# Nanobody mutations at the interface with a DUF1652 protein

The target was a DUF1652 domain-containing protein from Pseudomonadaceae.

Target sequence: MNPPSCHDVAELLHRSYPLFDFTCDRQEDGRYLISLQSRYTSTPRTNVIGIHGNELRTDRQVRDLGMELICGLM

Starting nanobody, numbered sequentially: QVQLQESGGGLVQAGDSLRLSCTTSGSIVIPFAMGWFRQAPGEEREFGASILWGGRTDYADSVKGRFTISRDNAKNTVYLQMNSLKAEDTAVYYCAAGDSGLRRRASEYDYWGQGTQVTVSS

Modelled complex:
């Protein structure tokens, strides 16, 4: 099974949470780094590592992770 | 590369409490999942507790109700509050960073601290 595309993950997160800017990168160990920053505040960008590709297989899973990342900032 | 540093270990009496901390050193990256393991001499590493970014937790049966894991994402710090300590809790305690699931096996954690000694005298 192909690993989830970082481009597709970041694009879905952008569409789902337009107040945040997301990037997605695959780490050397095959896990994902997802970074996020609010578009409309001066808060620093947060880089979260260790995200398993199994959490990124479906659109629902990606959106759920995005919400968890946002909520963890608050 | 994530660097983890434990602190807060020491010598205490049975029944005492102790709070361990784990901080990511100089980090601009924050692990999604963190855990605490412990290892007594001659034993394998034993799962203690784990916590996810959003605050969900898991505990080994041997510590449930006595230990509490928590995290402060703004400070890149994870805590282990250990209450009602027993002699069998004596071990080197390790902080670990893993994947985005609640994991119990040490093989599922990729980054490890150097450990902090906790000694509980009876």
């Amino acid at each position: 099974m192909n690993p989830p595309s970082c481009h597709d993950v970041a694009e879905l997160l952008h569409r789902s949470y337009p107040l945040f800017d997301f990037t997605c990168d695959r780490q050397e160990d095959g896990r994902y780094l997802i970074s996020l920053q609010s578009r409309y505040t001066s808060t620093p960008r947060t880089n979260v590592i260790g995200i398993h590709g199994n959490e990124l297989r479906t659109d629902r899973q990606v959106r759920d992770l995005g919400m968890e990342l946002i909520c963890g900032l608050m | 590369q994530v660097q983890l540093q434990e602190s807060g270990g020491g010598l205490v009496q049975a029944g005492d409490s102790l709070r361990l901390s784990c901080t990511t050193s100089g980090s601009i990256v924050i692990p999604f999942a963190m855990g605490w393991f412990r290892q007594a001499p001659g034993e394998e590493r034993e799962f203690g507790a784990s916590i996810l970014w959003g605050g969900r937790t898991d505990y080994a049966d041997s510590v449930k109700g006595r230990f509490t894991i928590s995290r402060d994402n703004a400070k890149n710090t994870v805590y282990l509050q250990m209450n009602s300590l027993k002699a069998e809790d004596t071990a080197v305690y390790y902080c670990a960073a893993g994947d985005s699931g609640l994991r119990r096996r040490a093989s599922e954690y990729d980054y490890w601290g150097q450990g902090t000694q906790v000694t509980v005298s009876s």

All structures and binding effects described here were computed, and none was measured.

## CDR1 and CDR3 along the target strand

F32L, in CDR1, was predicted to destabilize the complex relative to the starting baseline. Phe32 had nestled among target Val48, Ile51, Leu65, Glu68 and Leu69, with a backbone hydrogen bond to Ile49. The mutant could not be placed reliably, perhaps because leucine fills less of this largely hydrophobic space between strand and helix.

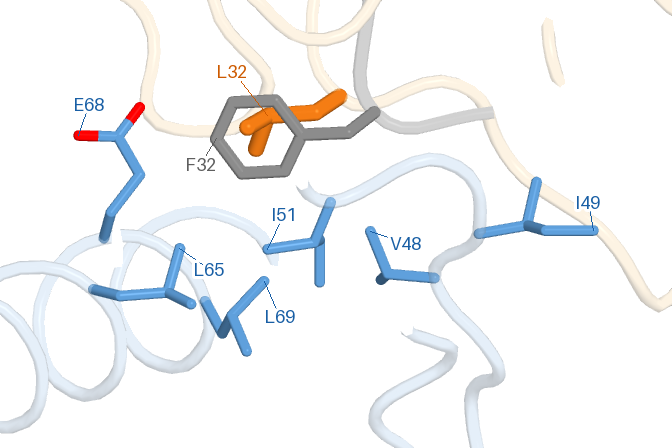
F32L, with the old side chain in gray, the new one in orange, and target Val48, Ile49, Ile51, Leu65, Glu68 and Leu69 in blue. Each close-up shows one of several predicted models, with close polar atoms joined by dashes; the text follows the consensus of the predictions, so the two can differ.

D99V, in CDR3, gave a large predicted loss. Asp99 had rested against target Arg31 and His52, whereas the mutant had no well-defined binding mode. A branched, hydrophobic side chain may suit this polar patch poorly.

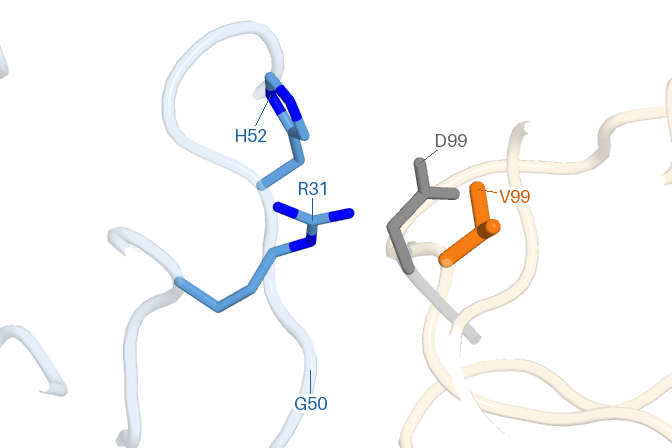
D99V beside target Arg31, Gly50 and His52.

At the adjacent CDR3 position, G98S sharply reduced predicted binding. Gly98 had only grazed target Gly50, and the mutant's placement was uncertain. The loop may need a backbone shape most accessible to glycine.

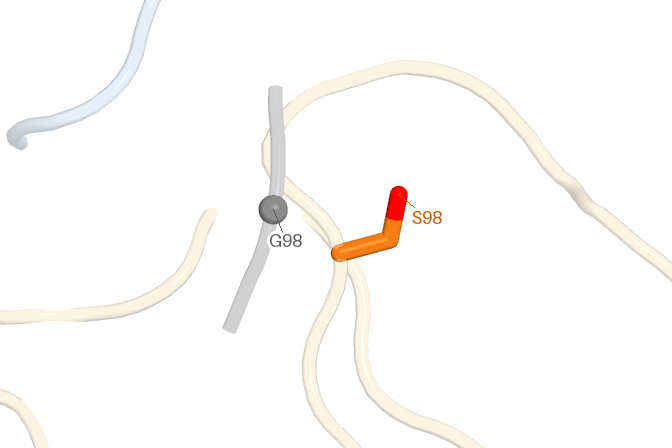
G98S, with no target residue near enough to be drawn.

The CDR1 mutation P31Y produced a predicted loss. Pro31 had made slight contact with target Ile49, and no dependable model of the mutant complex emerged. Proline may matter more for shaping the loop than for touching the target.

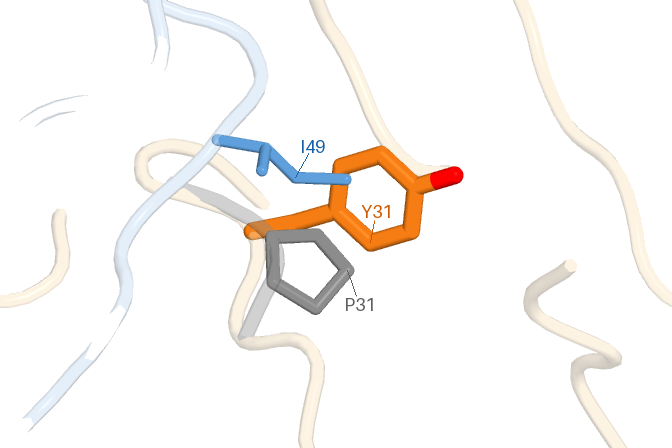
P31Y beside target Ile49.

Y111V, in CDR3, left predicted binding essentially unchanged and was not kept. Tyr111 had brushed target Ile49, while valine found no lasting partner. Binder Trp53 also lost its contacts with target Glu68, and binder Asp99 its packing against Arg31, at no evident net cost.

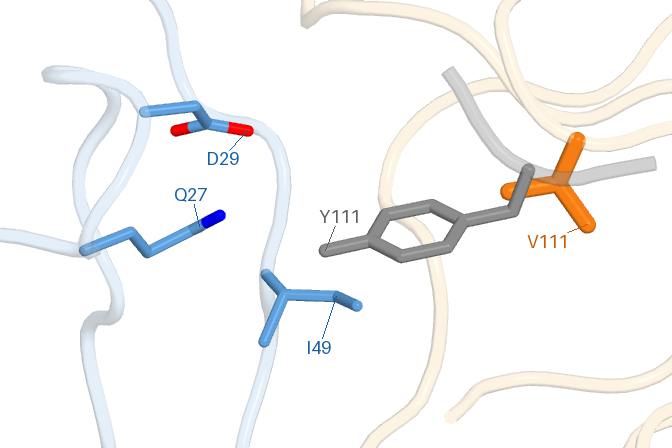
Y111V with target Gln27, Asp29 and Ile49.

D99N was predicted to destabilize the complex. Asparagine stayed against target His52 but exchanged Arg31 for Gly50. Elsewhere, binder Arg103 gained a salt bridge to target Glu55, and binder Leu52 replaced Trp53 against target Glu68. The amide removes a negative charge near Arg31, but with so many contacts shifting, charge alone could not be blamed.

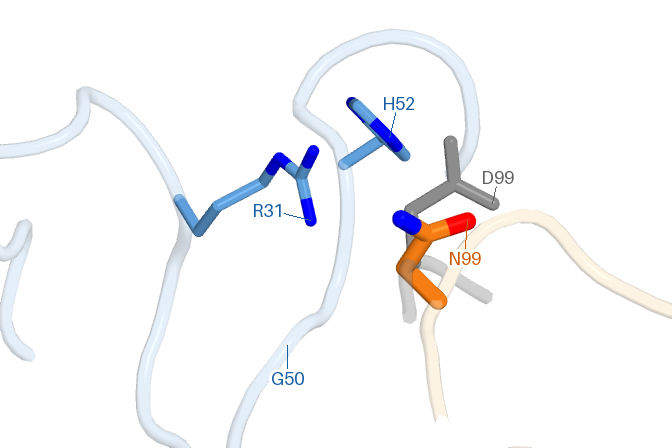
D99N with target Arg31, Gly50 and His52.

V29F, in CDR1, improved predicted binding, and this mutant became the baseline. Phenylalanine retained valine's contacts with target Asn47 and Ile49 and also reached Leu33. The larger ring probably buried more hydrophobic surface across the target's strands.

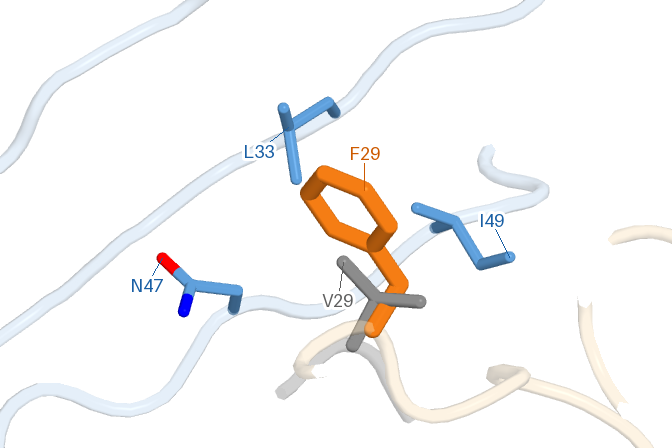
V29F with target Leu33, Asn47 and Ile49.

## CDR2 against the target helix

On the V29F baseline, R56N made little difference to predicted binding and was not adopted. Arg56 had formed a salt bridge with target Glu68, whereas asparagine made no persistent contact, and binder Asp99 also ceased to lean on target Arg31. The bridge apparently contributed little, as is common when water competes for charged groups.

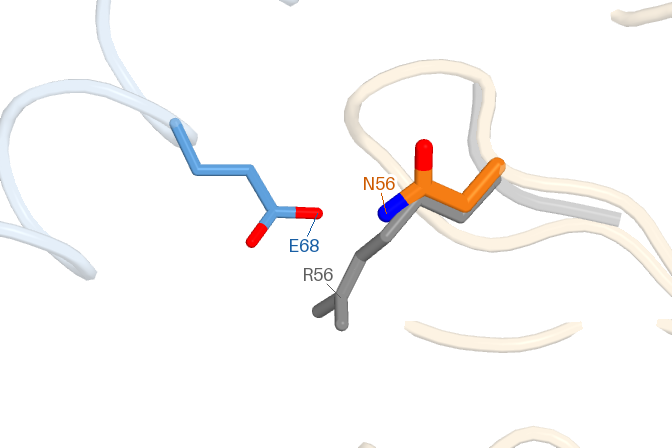
R56N beside target Glu68.

W53A resulted in a predicted loss. Trp53 had covered target Thr46, Val48, Leu69 and Gly72 and hydrogen-bonded to the Leu69 backbone, while alanine only skimmed this surface. Binder Ser100 also lost its hydrogen bonds to target Gly50 and His52. New contacts from binder Ile30, Phe32 and Gly55 did not compensate, suggesting that the site needs a large side chain.

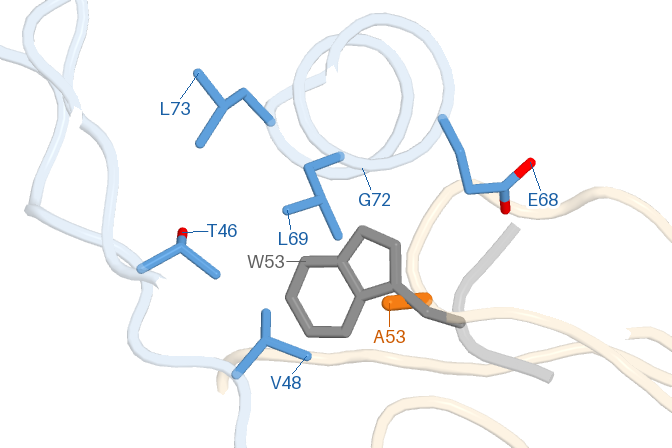
W53A with target Thr46, Val48, Glu68, Leu69, Gly72 and Leu73.

## The three loops around the target strand

S100R, in CDR3, was predicted to destabilize the complex severely. Ser100 had lain against target Ile51 and formed hydrogen bonds with the backbones of Gly50 and His52. The mutant could not be positioned with confidence. A long, positive side chain may fit badly in this close approach, particularly near target Arg31.

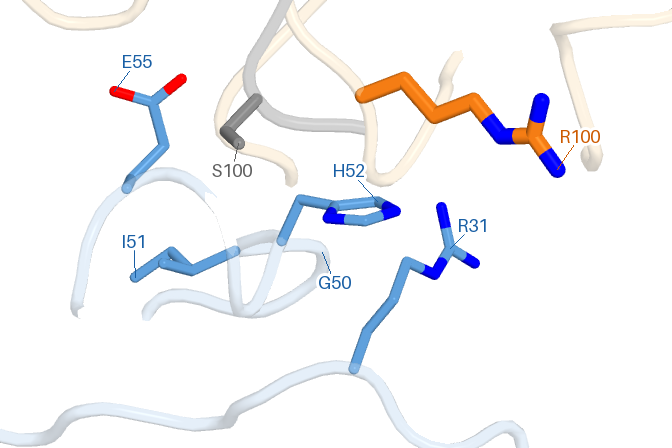
S100R overlaid on the baseline pose, with target Arg31, Gly50, Ile51, His52 and Glu55.

With P31A in CDR1, predicted binding was reduced. Alanine touched target Ile49 as lightly as proline had, so the contacts did not explain the loss. Together with P31Y, the result suggested that proline's rigid ring holds binder Ile30 and Phe32 in position for backbone pairing with the target strand.

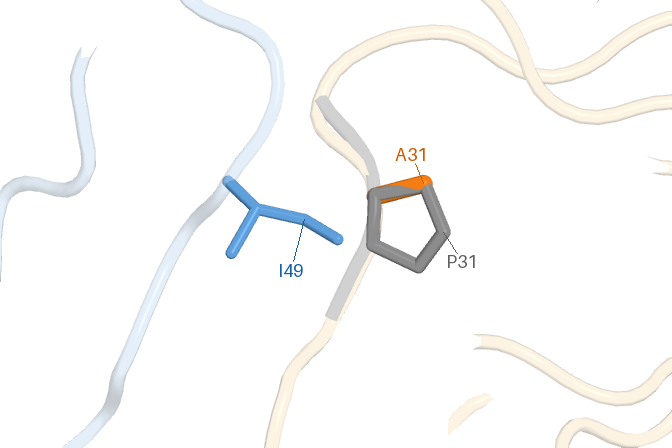
P31A beside target Ile49.

W53F, in CDR2, gave a predicted gain and joined V29F in the baseline. Phenylalanine preserved the packing against target Thr46, Val48, Leu69 and Gly72 without tryptophan's hydrogen bond to Leu69. Binder Asp99 also lost its packing against target Arg31, and binder Ser100 its bond to Gly50. No added contact accounted for the gain, although comparison with W53A suggested that aromatic coverage mattered more than the indole hydrogen bond.

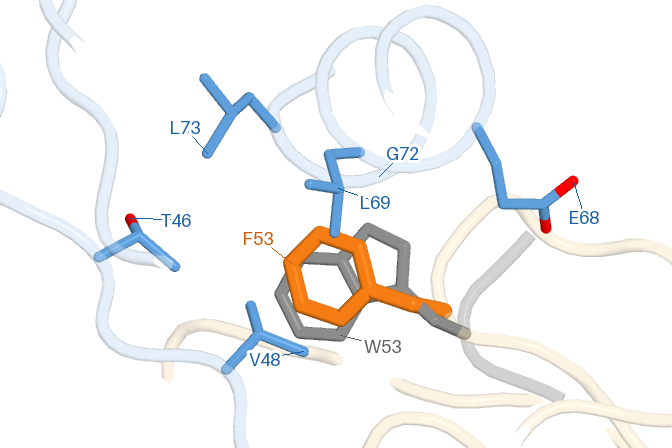
W53F with target Thr46, Val48, Glu68, Leu69, Gly72 and Leu73.

The CDR1 mutation I28F was predicted to be roughly neutral and was not retained. Both residues made only glancing contact with target Asn47, so the ring seemingly found little extra surface to bury.

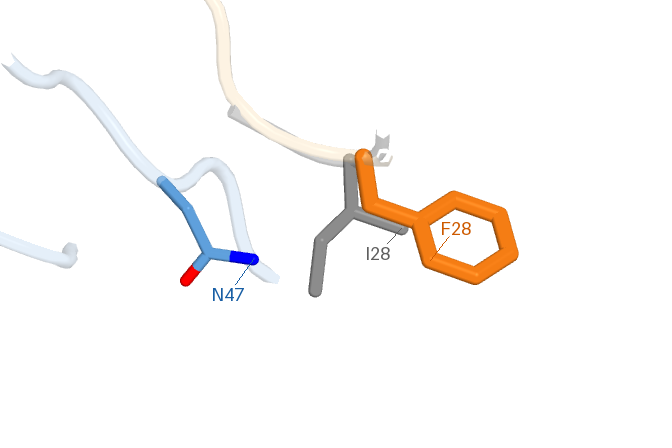
I28F beside target Asn47.

D99S, in CDR3, was predicted to stabilize the complex and was carried forward. Like aspartate in this baseline, serine lay only loosely against target Arg31, Gly50 and His52. Its neighbors changed more: Gly98 gained a backbone hydrogen bond to target Arg31, while Ser100 traded its Ile51 contact and His52 hydrogen bond for packing against His52. Given the losses with valine and asparagine, a smaller polar residue may let the loop settle more favorably.

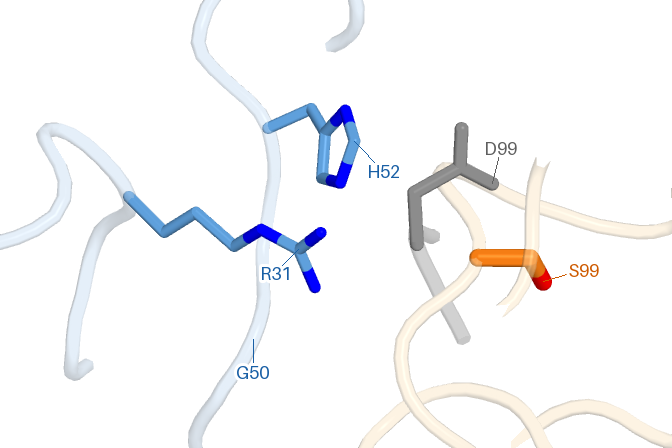
D99S with target Arg31, Gly50 and His52.

## The margins of the interface

G54N, in CDR2, greatly reduced predicted binding. The backbone hydrogen bond from Gly54 to target Glu68 gave way to simple packing by asparagine. Binder Phe32 and Leu52 lost their contacts with Glu68, and binder Asp110 came near the like-charged target Asp29. Adding a side chain probably disturbed the loop's close fit against the helix.

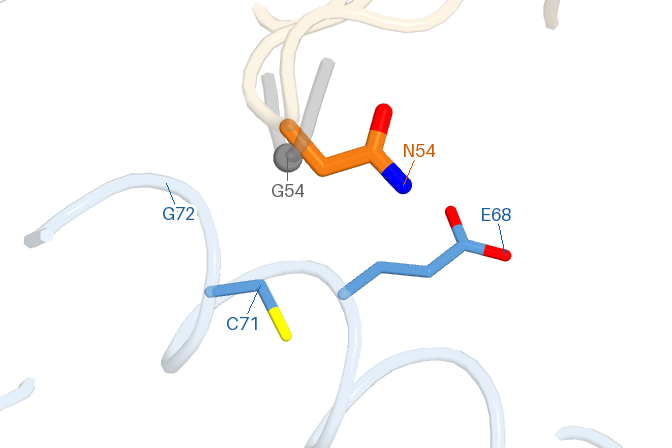
G54N with target Glu68, Cys71 and Gly72.

I28Y in CDR1 and Y111K in CDR3, introduced together, yielded a predicted gain, and both entered the baseline. Tyr28 grazed target Asn47, as isoleucine had. Tyr111 had lightly touched target Asp29, whereas Lys111 had no consistent partner. Longer-range attraction between lysine and Asp29 was conceivable, but the contacts did not explain the gain, and neither mutation could be credited separately.

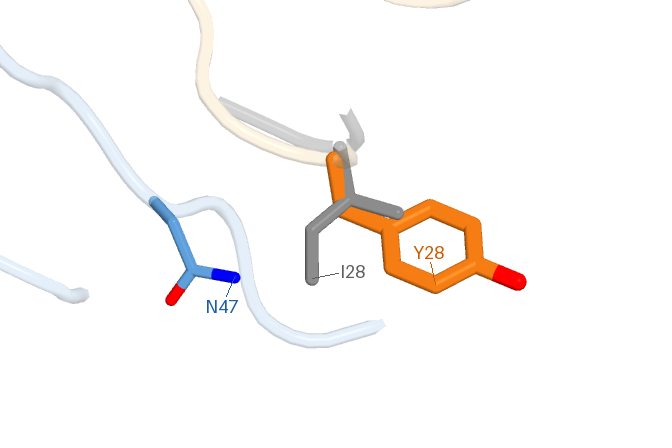
I28Y beside target Asn47.

## The interface as a whole

The best design combined I28Y, V29F, W53F, D99S and Y111K. Its interface was modelled with confidence, and its predicted binding was greatly improved over that of the starting nanobody.

Final sequence: QVQLQESGGGLVQAGDSLRLSCTTSGSYFIPFAMGWFRQAPGEEREFGASILFGGRTDYADSVKGRFTISRDNAKNTVYLQMNSLKAEDTAVYYCAAGSSGLRRRASEYDKWGQGTQVTVSS

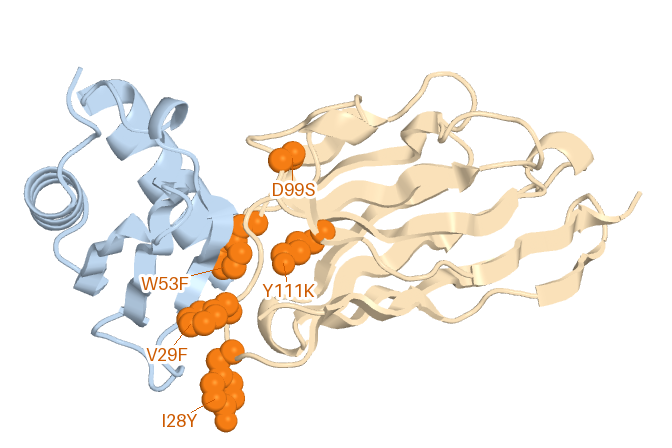
The final complex, with the target in pale blue, the binder in pale orange, and side chains that differ from the start as orange spheres.

The predictions favored a binder that paired its backbone with target Asn47 and Ile49, through Ile30 and Phe32, and surrounded this pairing with aromatic rings. Binder Phe29 extended to target Leu33, Phe32 filled the space between strand and helix, and Phe53 covered the patch around target Val48 and Leu69. At each of these positions, phenylalanine was preferred to the smaller aliphatic residue examined, and at position 53 also to tryptophan.

Near target Arg31 and His52, the predictions favored small residues, namely binder Gly98, Ser99 and Ser100, alongside a salt bridge from binder Asp110 to Arg31 whose contribution was not tested. They also favored keeping binder Pro31 and Gly54, probably for loop shape, while positions 28, 56 and 111 tolerated change. The mutations to avoid, on this computed evidence, were those that removed the central aromatic rings, replaced that proline or either glycine, or put bulkier side chains at positions 99 and 100.